The target is deoxyribonuclease I from Enterococcus.

Target sequence: MQERTIKEIYQRLLFHQGPSGWWPANSKVEILLGAILVQNTNWQNAARSLENLKVATDFTPKRLCQLSQGEIRDLIRPSGFYQNKSRGIKELLVFLDNWDFNYGKIADYYGENLRKVLLQLHGIGEETADVLLLYVFDQVVFVADTYARRLFANLGMNSQTYRQLANQIDLVEFTLTEAQDFHGQIDEFGKEWLRGKDRFGESFLADILLIGKKEDHE

Starting binder: MDKEKFKKFYKEYFKEFTEEEKELAAKFLMFFMANPNYTEEDLKNHFSEEEIKSMKEIIKKYESR

This is the structural model for those sequences.
């Protein structure tokens, strides 16, 4: 068994898999729409909804904000859950429009409260809020998604829930670039080794003993 | 050496690297990921002249094919 910190586990993922390229999009507007649309659906359906929105708006803030919730709902039907998603998208767009889509000013103004503000938007859960923080608001945060929970369970952590894992992980030594790549690395690793049957024991992380983890908090 | 160009280079060729090439290239990759706003002086302070020369030779080796 080789003892490794979370940062060293990231470095091993990067070494074996190469850079992840996450999130593959041309703008933060595309990312924020995609993050909401992909909830409880496959990427192909989310991509169809993104294309409809692109054709209607070219992803410009002005044209996006001119769409009613009902117009958004009709454009995003391929993603499913389009009543909740359209409300969430509209609420997020209104929130951003109040700040002229200045993501940096939003992050500076709300500071540590930004996550709570995002969670108050309709249909925005913990995973989506942290994806928005990580990729749109440029905050170094850990996304404790399903593949992350499976990975860290195999590394010996009690990580059955989003909150259990998120409370034990601190990316204090990560840059933003590293934090974003780590999320993509975990997705690539999960797809190869943790989808369906758990094949962790066959992976390049099987000989790792995780050390230096933060203790779980209530 | 451009961070984004190096990332693309690594991703394209890393499965073909020898073990020694991969170890060196990974050190450069990790440096670029950890230092998004690095200067040439930062690079020269972090890596030896021999390491920089070797990395340039590896890039030339794979990109000249």

All structures and binding outcomes here are computed, not measured.

Problem. In the starting binder, our first working design, L29 rests against target L14 and P19, K3 grazes target T177, and E19 has no lasting contact. Which way does K3S/E19L/L29H shift affinity?

Solution. Downward; predicted affinity drops. H29 keeps target L14 but loses P19, S3 and L19 have no stable partners, and binder Y10 loses its hydrogen bond. Polar histidine may suit this nonpolar patch poorly.

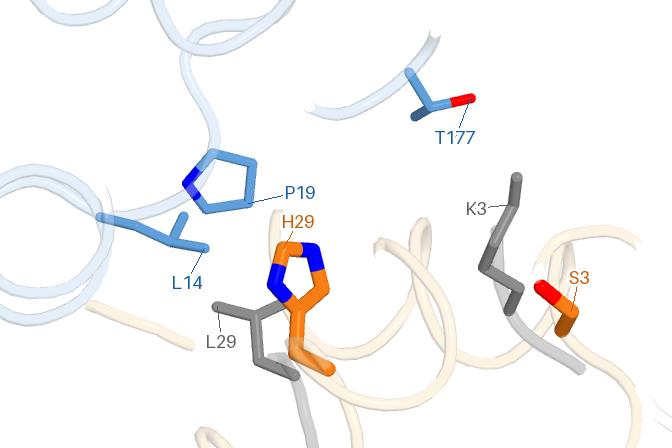
L29H and K3S near target L14, P19 and T177, with old side chains gray, new ones orange and target residues blue. Each close-up shows one of several predicted models, with close polar atoms joined by dashes; the text goes by what most predictions agree on, which may be fewer bonds.

Problem. Binder F14 lies against target Q17 and G18. Binder M33 meets target T177 and D181, and its backbone hydrogen-bonds to T175. Is F14Y/M33L a tighter or a looser binder?

Solution. Much looser, by prediction. No reliable binding arrangement emerges, so contacts cannot explain why these conservative changes fare so badly together.

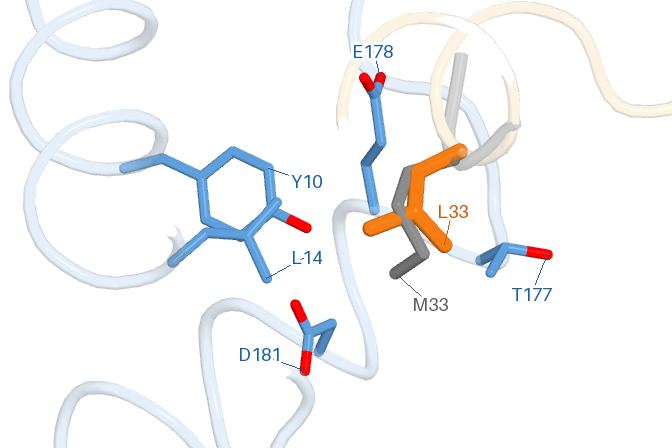
M33L with target L14, T177 and D181.

Problem. Binder Y10 hydrogen-bonds to the backbone of target F15 and touches G18, while binder E23 has no steady partner. With Y10M/E23I, does binding stay the same?

Solution. No, computed binding falls sharply. M10 meets target P19 and I23 reaches F15, but methionine cannot supply tyrosine's hydrogen bond, and binder K11 loses its bond to target Q17. Those polar losses probably outweigh the new packing.

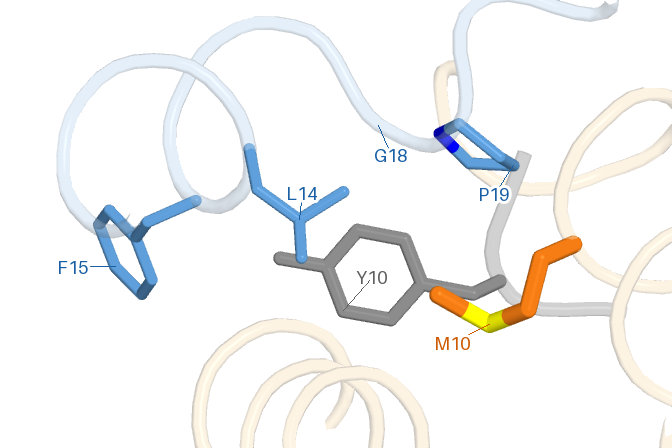
Y10M with target F15, G18 and P19.

Problem. On the binder's first helix, K7 leans on target P19, and F14 on target Q17 and G18. Which way does K7I/F14H move affinity?

Solution. Downward; affinity is expected to drop. I7 retains target P19, but H14 only skims H16, Q17 and G18. The smaller, more polar ring may cover this stretch less well.

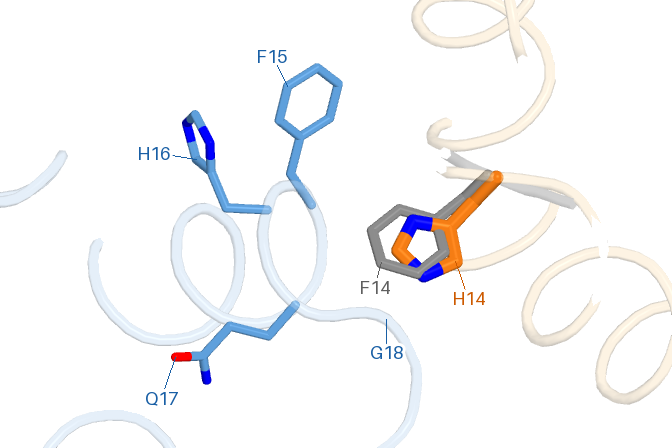
F14H with target H16, Q17 and G18.

Problem. Binder K3 brushes target T177, and binder A34 brushes target T175 and E178. Does K3Q/A34R bind more tightly or more loosely?

Solution. Far more loosely, in the prediction, with no dependable docking position. Arginine might seem a partner for target E178, but perhaps lacks room. Neither change is tested alone.

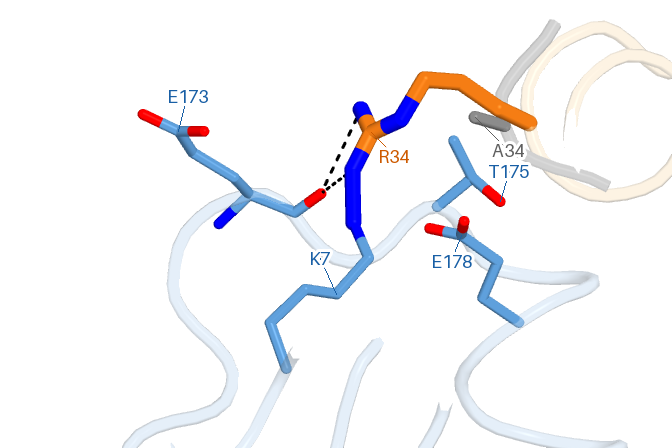
A34R with target T175 and E178.

Problem. Binder F14 covers target Q17 and G18, and binder L29 covers target L14 and P19. If F14Q/L29A is the only difference, is binding unchanged?

Solution. No, modelled binding decreases. Q14 hydrogen-bonds to the backbone of target Q17 and G18, while the short A29 reaches only L14. The new bonds apparently do not repay the lost nonpolar surface.

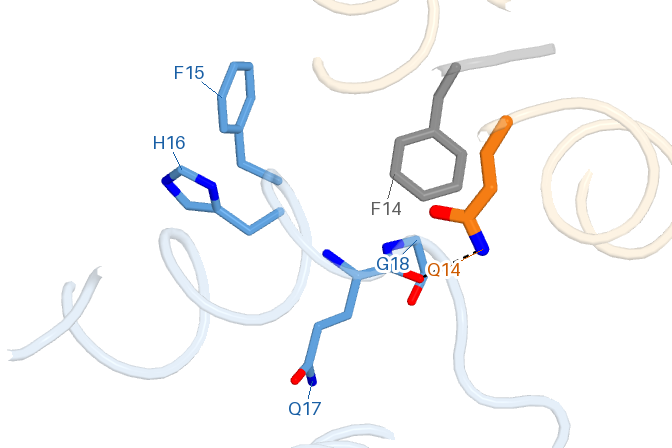
F14Q with target Q17 and G18.

Problem. Binder F14, L29 and M33 meet the target around G18, L14 and T177, respectively. In which direction does F14R/L29M/M33F shift affinity?

Solution. Steeply downward, by prediction. The candidate finds no convincing placement. Reshaping these interface side chains together may spoil the fit, but the effects cannot be separated.

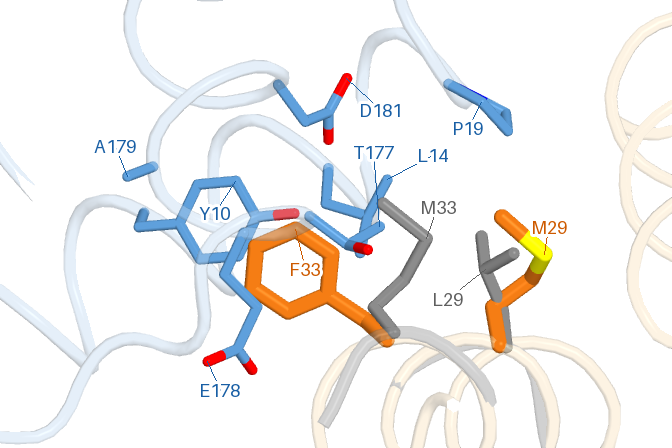
M33F and L29M, laid onto the earlier design's pose, with target L14, P19, T177 and D181.

Problem. Along the binder's second helix, A26 touches target F15, L29 touches L14 and P19, and M30 touches Q11. Is A26I/L29W/M30Q tighter or looser?

Solution. Much looser, as computed. I26 and W29 both contact the target, but Q30 barely does, and binder Y10 and K11 lose hydrogen bonds to target F15 and Q17. Added bulk may pry the first helix away.

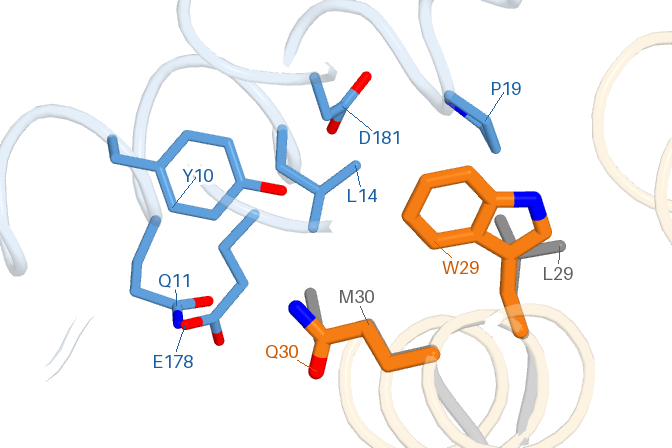
L29W and M30Q with target Q11, L14 and P19, the old binder laid onto the new pose.

Problem. Binder K3 is just within reach of target T177, and binder L29 sits on target L14 and P19. Would K3E/L29R leave binding as it is?

Solution. No, predicted binding decreases greatly, and no trustworthy complex forms. Placing arginine's charge against leucine and proline is a plausible cost, though K3E may contribute.

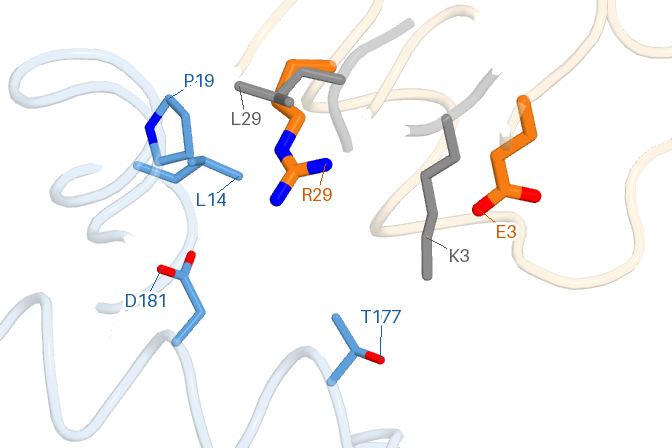
L29R and K3E with target L14, P19 and T177.

Problem. Binder Y10 bonds to the backbone of target F15, binder F14 lies on target Q17 and G18, and binder A26 meets the F15 residue too. Which way does Y10A/F14Y/A26S shift affinity?

Solution. Upward; predicted affinity rises, and this candidate becomes the working design. Y14 takes over the hydrogen bond to target F15 while lying against F15, Q17 and G18. A10 touches target P19, S26 keeps F15, and binder K11 trades its bond to target Q17 for one to the S20 backbone. Shrinking position 10 may make room for the new tyrosine, which earlier fared badly with Y10 and M33L present.

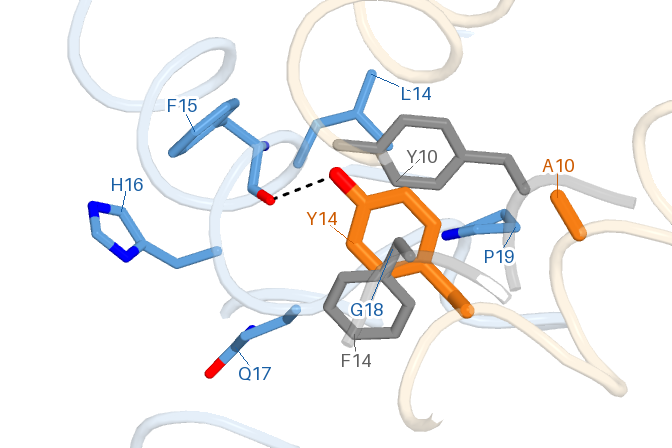
F14Y and Y10A with target F15, Q17, G18 and P19.

Problem. In this working design, K3 still grazes target T177, and A34 grazes target T175 and E178. Is K3E/A34L tighter or looser?

Solution. Far looser, by prediction, without a credible binding arrangement. Position 34 may be cramped, but both of its larger replacements come with a loss of binder K3, so the cause stays open.

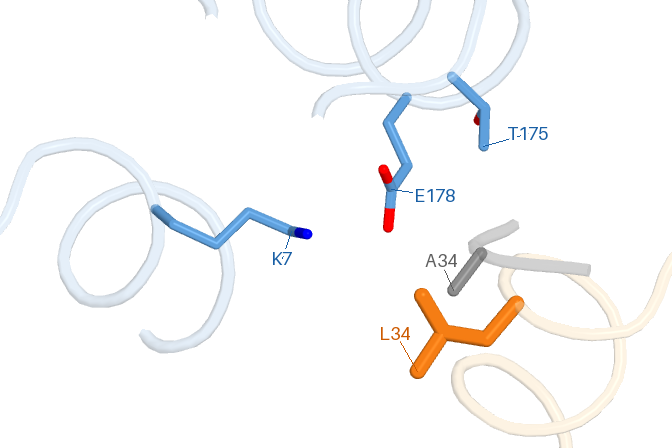
A34L with target T175 and E178.

Problem. Binder K7 now only skims target P19 and T177, and binder E19 skims target F15. With K7F/E19L, does binding remain the same?

Solution. No, computed binding increases, and both changes are kept. L19 settles against target F15, while F7 only brushes P19. Leucine plausibly suits the aromatic ring better than glutamate, though it made no such contact in the first candidate and F7 may also help.

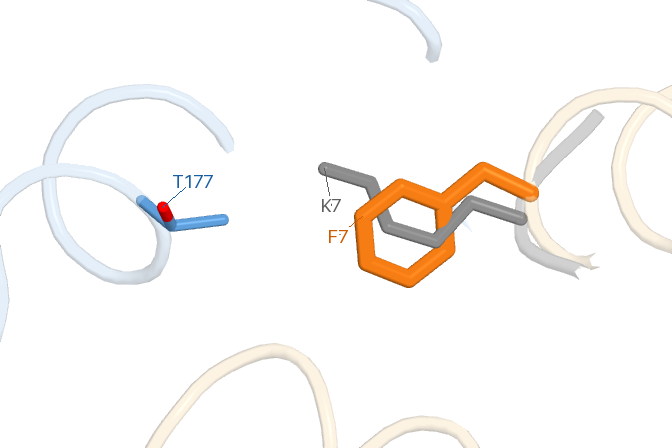
K7F with target T177.

Problem. Binder A10 touches target P19, and binder M30 lies along target Q11. Which way does A10F/M30R move affinity?

Solution. Sharply downward, in the model. F10 reaches target G18 and P19, and R30 keeps Q11, so the contacts do not explain the drop. Crowding beside binder Y14 or a poorly accommodated charge is possible.

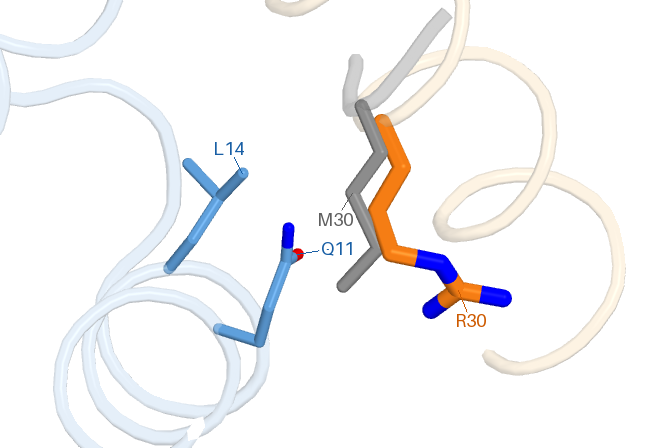
M30R with target Q11 and L14.

Problem. Binder K15 rests on target Q17, and binder K22 on target F15. Does K15L/K22R give a tighter or a looser binder?

Solution. A much looser one is predicted, and it docks differently. L15 barely reaches target R12, while R22 meets Q11 and approaches the similarly charged R4. One or both lysines may help hold the original orientation.

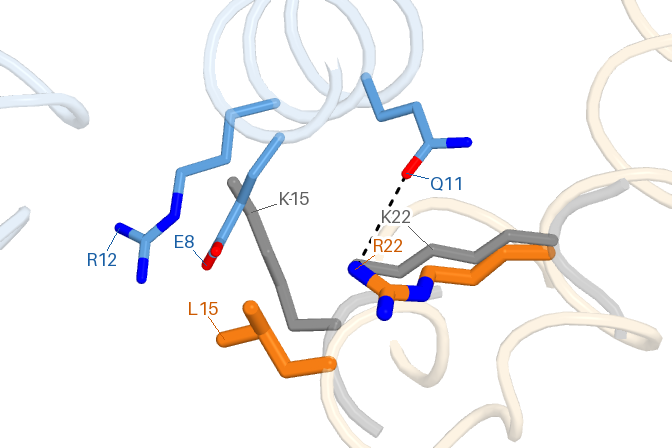
K22R and K15L with target E8, Q11 and R12, the old binder laid onto the new pose.

Problem. Binder Y14 bonds to the backbone of target F15 and covers F15, Q17 and G18, while binder M30 contacts target Q11. Would Y14M/M30R leave binding unchanged?

Solution. No, binding is expected to decrease. M14 keeps target F15 and G18 but loses Q17 and the hydrogen bond, and R30 stays on Q11. A new salt bridge from binder K15 to target E188 apparently cannot compensate.

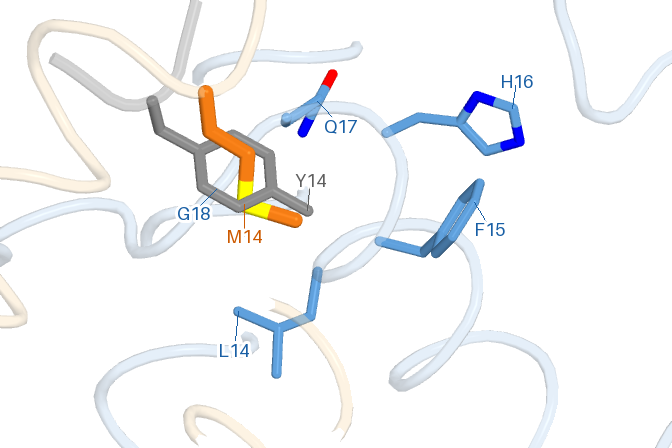
Y14M with target F15, Q17 and G18.

Problem. Binder M33 meets target L14, T177 and D181, with a backbone hydrogen bond to T175. Binder L43, on the third helix, has no lasting target contact. Which way does M33L/L43F shift affinity?

Solution. Upward; predicted affinity rises, and both changes stay. L33 preserves those contacts and adds a backbone bond to target T177, while binder F7 and Y14 settle onto target P19. F43 stays off the interface, so any effect is probably indirect. M33L fared badly in the second candidate, suggesting that its surroundings matter.

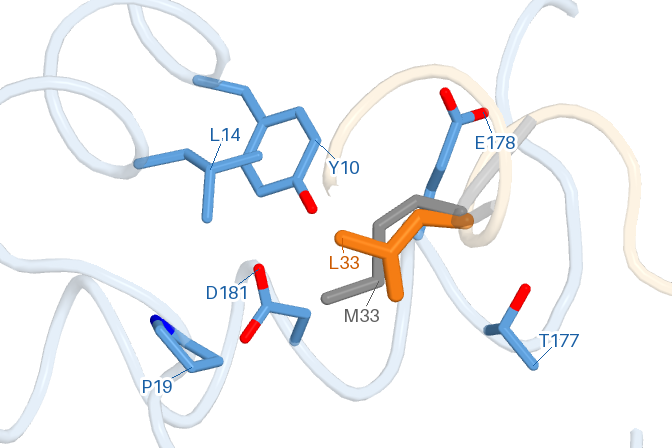
M33L with target L14, T177 and D181.

The best design overall carries K7F/Y10A/F14Y/E19L/A26S/M33L/L43F. It is predicted to bind far better than the start, with a confidently modelled interface.

Final binder: MDKEKFFKFAKEYYKEFTLEEKELASKFLMFFLANPNYTEEDFKNHFSEEEIKSMKEIIKKYESR

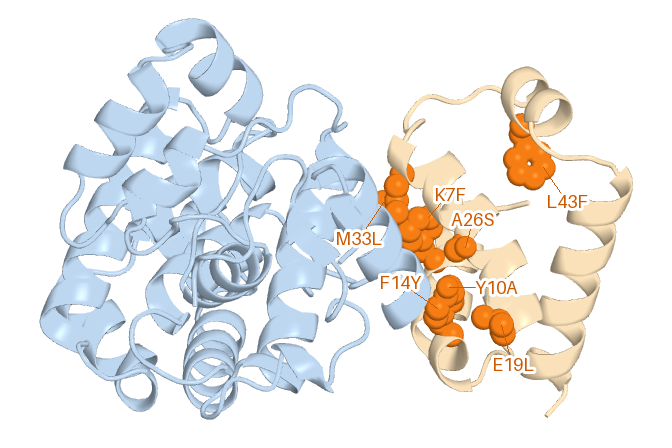
The whole final complex, with the target pale blue, the binder pale orange and the changed side chains as orange spheres.

What does this target want? The predictions favor close coverage of its stretch from L14 to S20. On the binder's first helix, that means tyrosine at 14 bonding to the target F15 backbone, a small residue at 10, F7 against target P19, K11 bonding to target S20, and K15 beside target Q17. On the second helix, binder L19, K22, E23 and S26 surround target F15. Leucine at 29 covers target L14 and P19, methionine at 30 meets Q11, and leucine at 33 bridges to the region around T177 and D181.

The predictions disfavor losing the hydrogen bond to target F15, putting polar, tiny or very bulky residues at binder position 29, placing arginine at 30, enlarging 34, and replacing K15 and K22 together. Every candidate combines changes, so these preferences are inferences and may depend on neighboring residues.